A minibinder against a BppU N-terminal domain-containing protein

The binder covers a surface of the target, a BppU N-terminal domain-containing protein, where a short N-terminal helix lies beside a group of β-strands. Small and aliphatic side chains make up much of this surface, with polar and charged groups among them. The binder is a helical protein of 89 residues that makes most of its contacts through its long first helix.

Target sequence: MKRALIQSVKVTPYTSEDAINREGFLSGILAVKVGSPSGSPTGMAVKLTITESDQQSTGYAPVKDKLVCVGNAPLDDAGVISVTTDAAGGELVNFDLDLVGLKQYIKVKVEISCSGGSTPSCEATAALALGDASEVPV

Starting binder: GSEGERRRYEEERKLMRMILMYLSQYFALILQEFPQAAKYTDEVWAVIKGHRHDALFEYGELSDEQFEAVYRLIRADAKRLLEELEARQ

Predicted structure:
Amino acid sequence: MKRALIQSVKVTPYTSEDAINREGFLSGILAVKVGSPSGSPTGMAVKLTITESDQQSTGYAPVKDKLVCVGNAPLDDAGVISVTTDAAGGELVNFDLDLVGLKQYIKVKVEISCSGGSTPSCEATAALALGDASEVPV
Amino acid sequence: GSEGERRRYEEERKLMRMILMYLSQYFALILQEFPQAAKYTDEVWAVIKGHRHDALFEYGELSDEQFEAVYRLIRADAKRLLEELEARQ
């Protein structure tokens, strides 16, 4: 069983707002590795805005009321979640994407917001893992 | 019975999500350390899949020390593979 689950997994680099064709996948994880900040921020957060569409290029609307990330925080009415991270940077922040009931195409806008310091900024690297769990035992 | 099958299914989905978390984390770390990995996604993915430790798939949850130990193995293989692939360019 465990080996079969991993055989259906697709892992790719993820660039903010790339269209995700999630067809055939019921689960996704977006891992965001926060880089090293400049400008000595005193506050930092990873912010996602998640949208969905039946078409790859148009018609994206917010995904609402899905639980996202560790701790099961819901997306708001604009499809947004923000997770505070260590202002020193370097954290891995996970977003659990429950794909059940979503439209075929998903976009995730990935932003690092910084506060304090002097013109702070921070980049992040992301990867998307899609899992196949299309069969449901009865 | 069907209730037992449903409970096992729910446990397997929880485990699957945890495994997906570790796999995506390892991939994100490789991409940050070796940006050229983005050109060789299939090859890097094969390296990550090849480091299927029984502990990773048996327990699902890793301590920070275990996570780092597995990453060191993945990184060493990924680095060697990426250097070989880049040398063929």
């Amino acid at each position: 069983m465990k080996r079969a689950l991993i055989q259906s997994v697709k892992v790719t680099p993820y660039t903010s707002e790339d269209a995700i064709n999630r067809e055939g996948f019921l689960s996704g994880i977006l891992a965001v590795k926060v880089g090293s900040p400049s400008g000595s921020p005193t506050g930092m957060a990873v912010k996602l805005t998640i949208t969905e569409s039946d078409q790859q290029s148009t018609g994206y609307a917010p995904v609402k009321d899905k639980l996202v990330c560790v701790g099961n925080a819901p997306l708001d009415d604009a499809g947004v979640i923000s997770v505070t991270t260590d202002a020193a940077g370097g954290e891995l922040v996970n977003f659990d994407l429950d794909l059940v009931g979503l439209k075929q195409y998903i976009k995730v806008k990935v932003e690092i917001s910084c506060s304090g310091g002097s013109t702070p900024s921070c980049e992040a690297t992301a990867a998307l893992a899609l899992g196949d769990a299309s069969e449901v035992p009865v | 019975g069907s209730e037992g099958e449903r409970r096992r299914y729910e446990e397997e989905r929880k485990l699957m999500r945890m495994i997906l978390m570790y796999l995506s984390q390892y991939f994100a770390l490789i991409l940050q350390e070796f940006p050229q990995a983005a050109k060789y996604t299939d090859e890097v993915w094969a390296v990550i899949k090849g480091h299927r430790h029984d502990a990773l798939f048996e327990y699902g949850e890793l301590s920070d020390e275990q996570f780092e130990a597995v990453y060191r193995l993945i990184r060493a293989d990924a680095k060697r593979l990426l250097e070989e692939l880049e040398a063929r360019q």

Nothing here has been measured in a binding experiment; both the structures and the outcomes are computed predictions. Each variant is compared with the working design, meaning the best sequence up to that point. Target residues are always identified as such, and all others belong to the binder.

1. In the prediction, the M16L mutant looks about equal to the starting design. M16, in the first helix, rests against target L5, V9 and G131. Leucine keeps target L5 and exchanges the others for target I6, while Y9 and L20 lose some packing. A different hydrophobic side chain seems able to serve here, and the working design stays as it is.

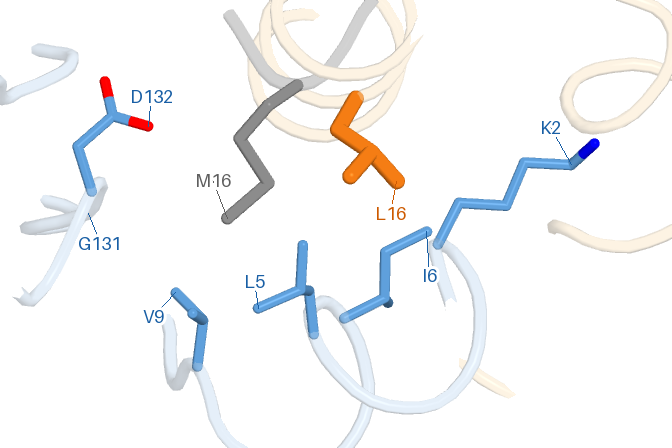
M16L near target L5, I6, V9 and G131, with the old side chain in gray, the new one in orange and target residues in blue. In every panel, a dashed line is a polar contact in that particular model; the text counts only contacts that most of the models share.

2. In this model, R13M appears to leave the binder worse at binding the target. R13 reaches from the first helix to form a hydrogen bond with target S27, on a strand. The methionine side chain cannot donate that bond, which may account for the decline, although the variant has no reliable placement in which to check this.

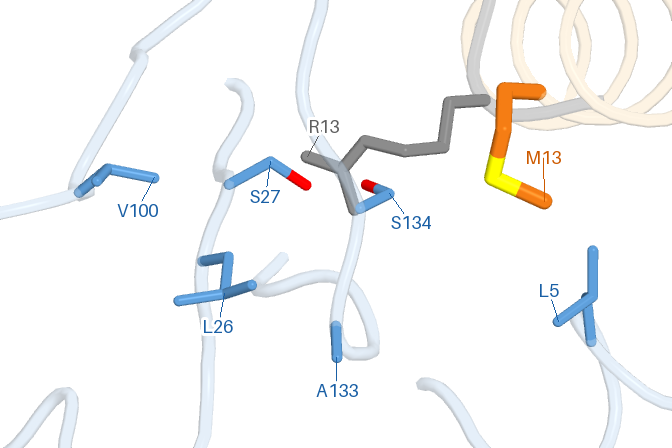
R13M with target L26, S27, V100 and A133.

3. The prediction for S24Y is greatly reduced binding. S24, in the first helix, only grazes target I29, A31, A127 and A129 on the strands. The tyrosine variant cannot be positioned with confidence. The helix probably passes too close to the strands here to admit an aromatic ring.

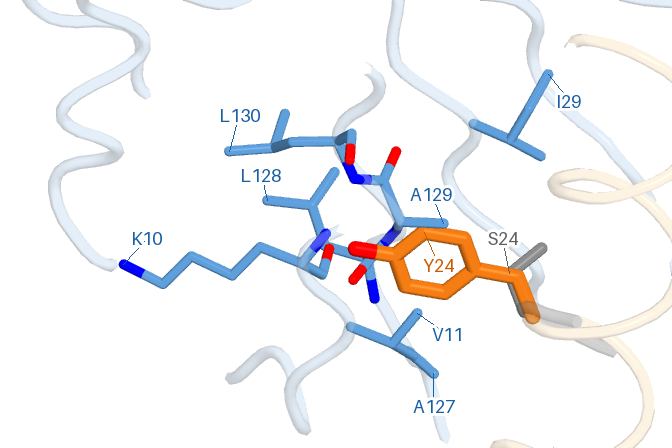
S24Y laid onto the earlier design's pose, with target V11, I29, A127 and A129.

4. Following F57E, the target is expected to be bound about as well as by the working design. F57, in the fourth helix, touches target I6 and makes a backbone hydrogen bond to target K2. Glutamate holds no lasting contact, and the first helix sheds some packing, so these interactions appear to contribute little. The mutation is not carried forward.

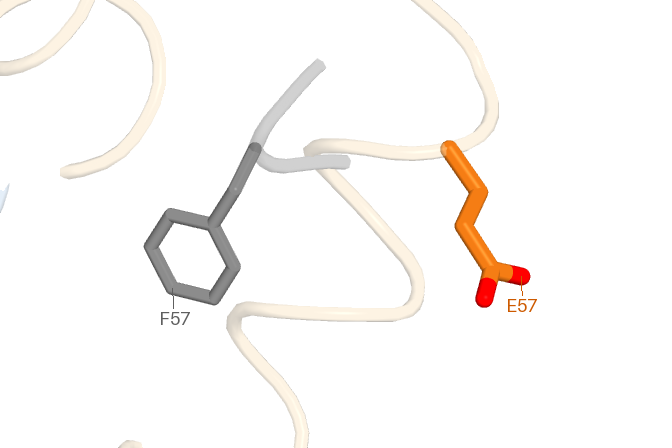
F57E with the old binder laid onto the new pose and no target residue near enough to draw.

5. For the L20F variant, predicted affinity declines. L20, in the first helix, sits among target V9, S27, I29, A129, L130 and G131. Phenylalanine is also hydrophobic, but its broad, rigid ring may fit this patch poorly. The model settles on no dependable arrangement for the variant, so any clash remains an inference.

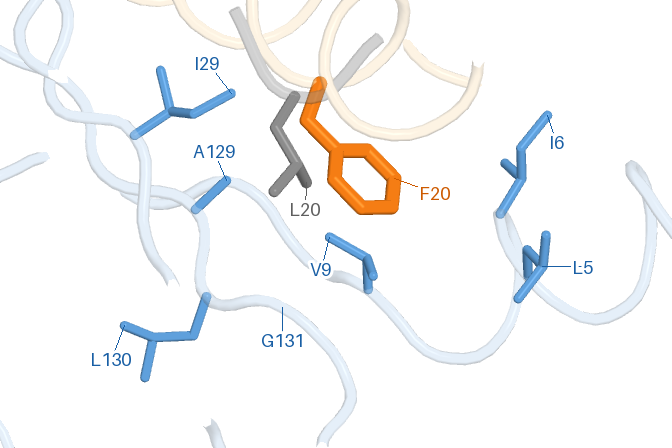
L20F with target V9, I29, A129, L130 and G131.

6. As modelled, the Y9F mutant looks like neither a gain nor a loss. Y9, early in the first helix, lies against target V136, whereas phenylalanine lies against target P137. H53 gains a hydrogen bond to target R3, and M16 and L20 give up some packing. The tyrosine hydroxyl seems dispensable, but the working design retains it.

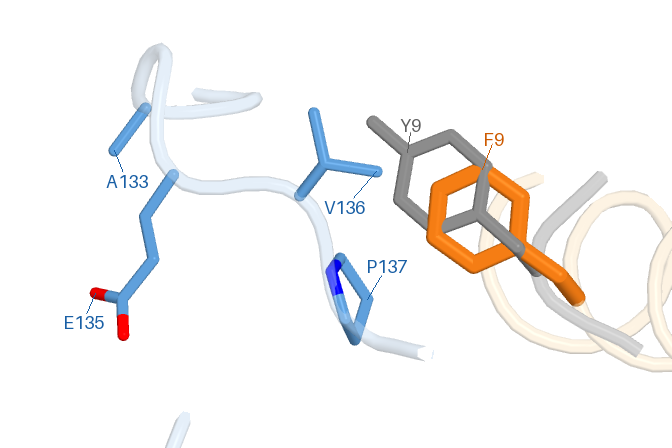
Y9F beside target E135, V136 and P137.

7. In this model, Q25L appears to leave the binder far worse at binding the target. Q25, in the first helix, leans on target L92 and forms a hydrogen bond with target N94. Leucine offers a nonpolar surface but no amide, and the variant's position on the target is uncertain. Loss of the polar partner for target N94 is a plausible cause.

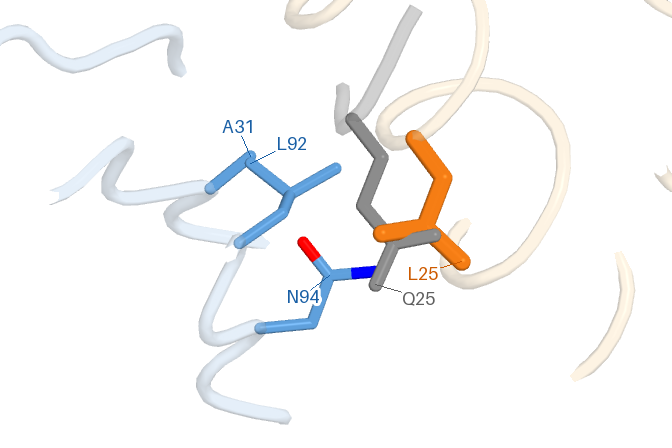
Q25L with target A31, L92 and N94.

8. The prediction for Q25V is reduced binding. Valine is shorter than glutamine and cannot replace its hydrogen bond to target N94, and again no reliable complex emerges. Declines with two differently shaped hydrophobic residues suggest that the amide matters, though the contacts do not explain why valine costs less than leucine.

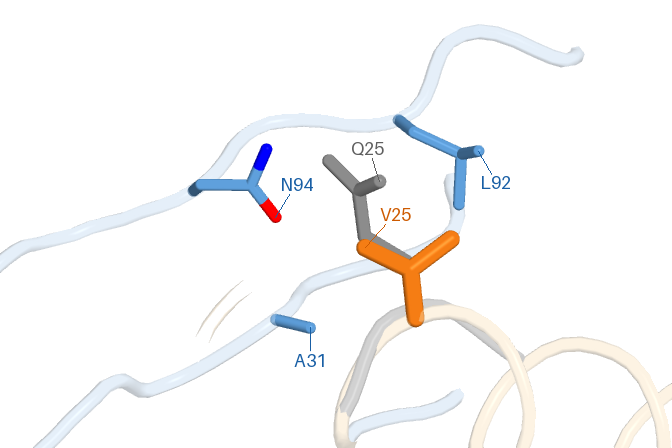
Q25V with target A31, L92 and N94.

9. Following L20M, the target is expected to be bound far better than by the working design. Methionine keeps leucine's contacts with target V9, I29, A129, L130 and G131, and meets target G28 in place of target S27. Farther along the helix, A28 gains a backbone hydrogen bond to target T125 and packing against target A126, while K49 comes to rest on target Q7. An unbranched, flexible chain probably follows the strand surface better than leucine or phenylalanine, letting the binder seat more fully. L20M enters the working design.

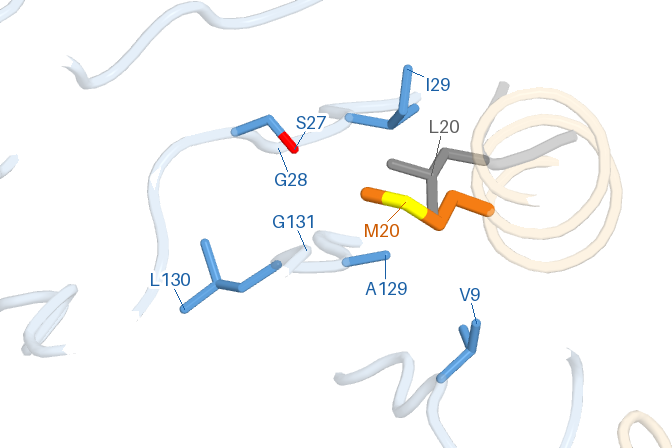
L20M among target V9, S27, G28, I29, A129, L130 and G131.

10. For the T41I variant, predicted affinity falls sharply. T41, in the third helix, touches target P13, and so does isoleucine. The differences lie in the first helix, where L15 parts from target K2 and A28 loses its contacts with target T125 and A126. The larger side chain may shift the binder, but the local contact does not explain so great a loss.

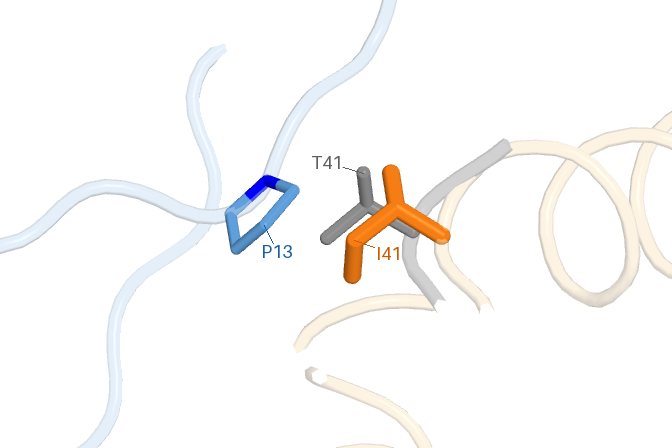
T41I beside target P13.

11. In the prediction, the K49M mutant looks like a large step backward. K49, in the third helix, lies along target I6 and Q7 and forms a hydrogen bond with the latter. Methionine retains only target I6, and Y9, L15 and L23 each lose packing as well. Methionine resembles the aliphatic stem of lysine but lacks its amino group, suggesting that the polar tip helps secure the target's N-terminal helix.

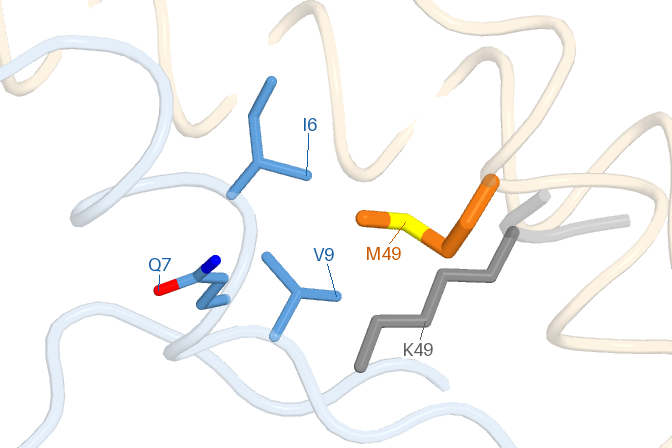
K49M with target I6, Q7 and V9.

12. In this model, W45V appears to leave the binder better at binding the target. W45, in the third helix, spreads over target V9, K10 and V11, whereas valine reaches only target V11. Meanwhile L23 moves from target I6 to target V9 and V11, and M20 adds target S27. Removing the bulky ring may let the first helix settle onto this patch, outweighing the loss of Y9's contact with target P137 and A28's hydrogen bond to target T125. The working design now carries L20M+W45V.

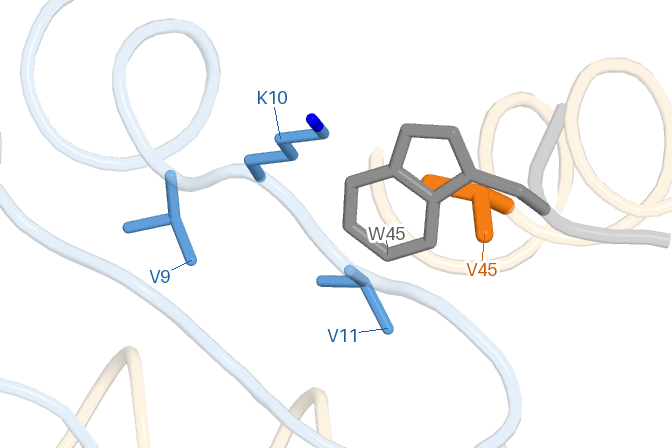
W45V with target V9, K10 and V11.

13. The prediction for M21K is essentially unchanged binding. M21, in the first helix, contacts target I29 and N94. Lysine only brushes them, and S24 loses its contact with target A127. The packing at position 21 therefore seems to be of secondary importance, and methionine stays.

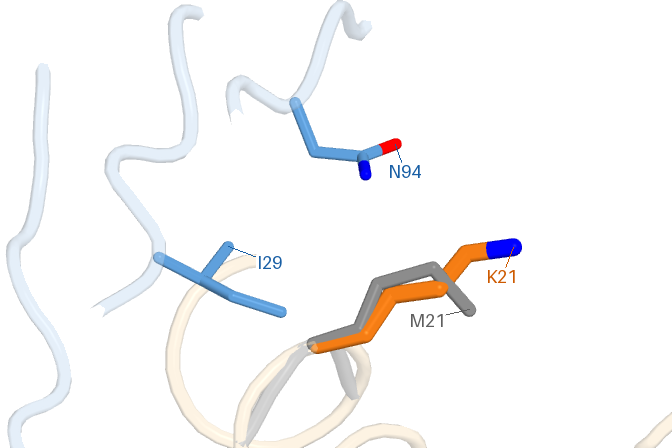
M21K beside target I29 and N94.

14. Following F57E, now on the L20M+W45V background, the target is expected to be bound about as well as before. Here F57 contacts target K2, R3 and I6 and has its backbone hydrogen bond to target K2, a residue that glutamate merely skims. H53 and L56 pick up packing against target R3 and K2, respectively, perhaps offsetting the losses here and at L15, S24 and K49. The working design keeps F57.

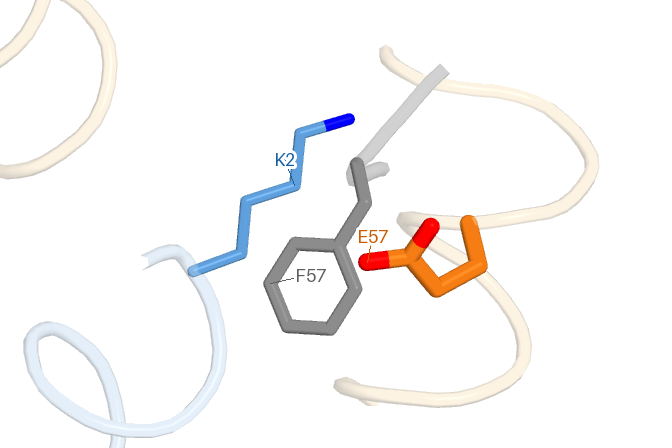
F57E near target K2, with the old binder laid onto the new pose.

15. For the S24L variant, predicted affinity declines. Serine touches target A127, while leucine extends across target I29, A31, A127, L128 and A129. Its neighbours, however, lose their hold: Q25 no longer forms its hydrogen bond to target N94, M21 leaves that same residue, and L23 leaves target V11. As inferred for tyrosine, bulk here probably props the helix away from the strands, so a side chain can gain contacts at the expense of the whole interface.

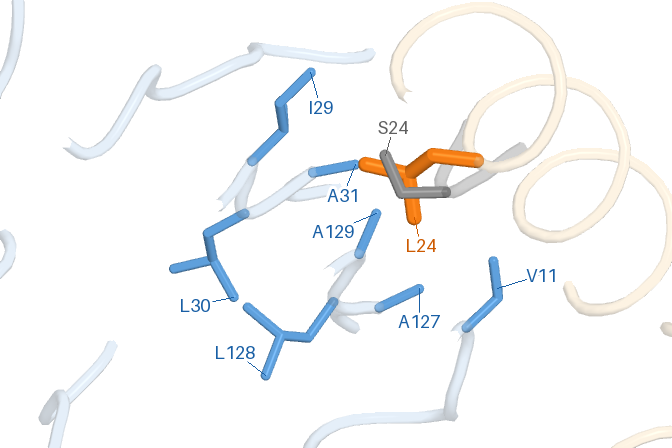
S24L with target I29, A31, A127, L128 and A129.

16. As modelled, the M16I mutant looks level with the working design. Methionine touches target L5 and V9, and isoleucine keeps only target L5. K49 also loses a hydrogen bond to the backbone of target Q7, and F57 parts from target R3. As with leucine, hydrophobic contact with target L5 seems sufficient. The mutation is not kept.

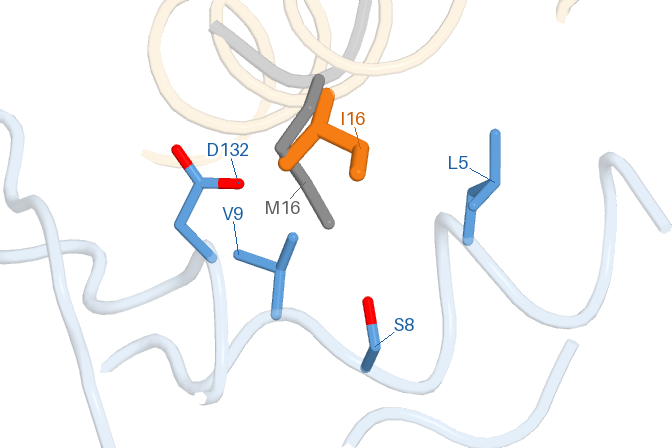
M16I with target L5, S8, V9 and D132.

17. In this model, L29D appears to leave the binder no better or worse at binding the target. L29, late in the first helix, rests on target K33 and L92. Aspartate keeps target K33 and forms a salt bridge with it, while F67 takes up contact with target L92. The ion pair may just repay the lost hydrophobic contact and the cost of desolvating the charges. Leucine remains.

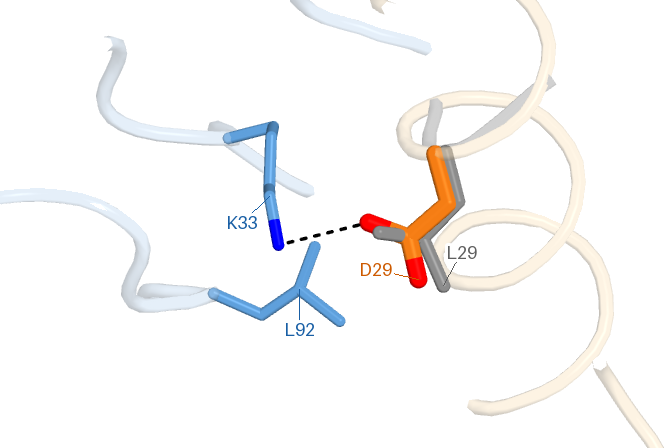
L29D beside target K33 and L92.

18. The prediction for S24A is no appreciable change in binding. Where serine rests on target A127, alanine makes only glancing contact with target I29, A31, A127 and A129, and R52 loses a backbone hydrogen bond to target R3. Set beside the tyrosine and leucine variants, this suggests that small size matters more than the hydroxyl. Serine is retained.

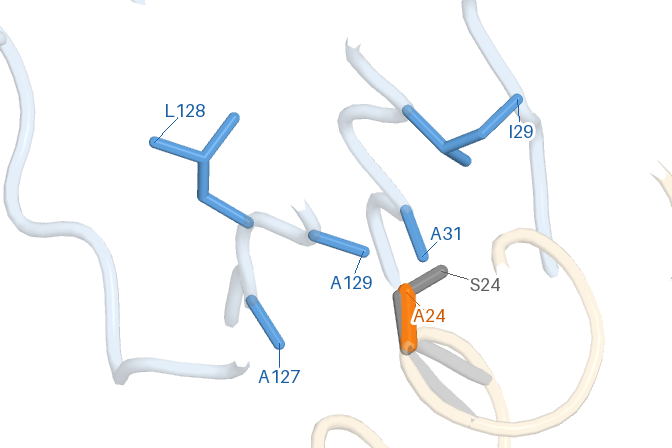
S24A with target I29, A31, A127 and A129.

The best design overall is L20M+W45V. It is predicted to bind far better than the starting design, and its interface is modelled with confidence.

Final binder: GSEGERRRYEEERKLMRMIMMYLSQYFALILQEFPQAAKYTDEVVAVIKGHRHDALFEYGELSDEQFEAVYRLIRADAKRLLEELEARQ

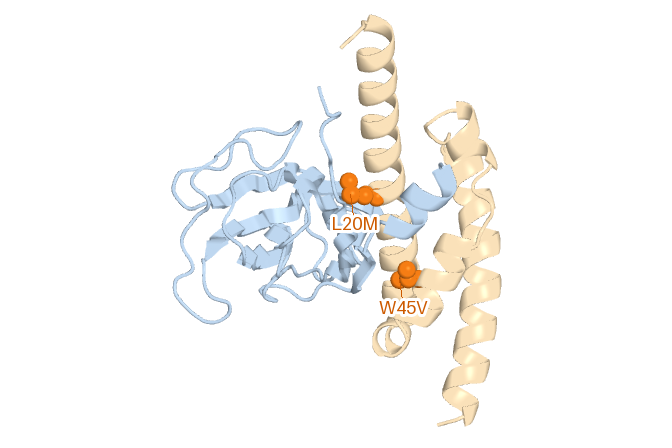
The whole final complex, with the target in pale blue, the binder in pale orange and the side chains changed by L20M+W45V as orange spheres.

The predictions favor a binder whose long helix lies close against the target's strands. Position 20 does best with flexible methionine over target V9, I29 and A129 to G131. Position 24 calls for a small residue, serine or alanine, opposite target A127. In the third helix, compact valine is preferred to tryptophan at position 45, beside target V11, and threonine to isoleucine at position 41, beside target P13. Around this packing, the predictions favor side chains that form hydrogen bonds: R13 to target S27, Q25 to target N94 and K49 to target Q7.

Positions 9, 16, 21, 29 and 57 tolerate the replacements tried, with no predicted gain even from a new salt bridge. The changes to avoid are phenylalanine at position 20, bulk at 24, isoleucine at 41, and nonpolar replacements at 13, 25 and 49.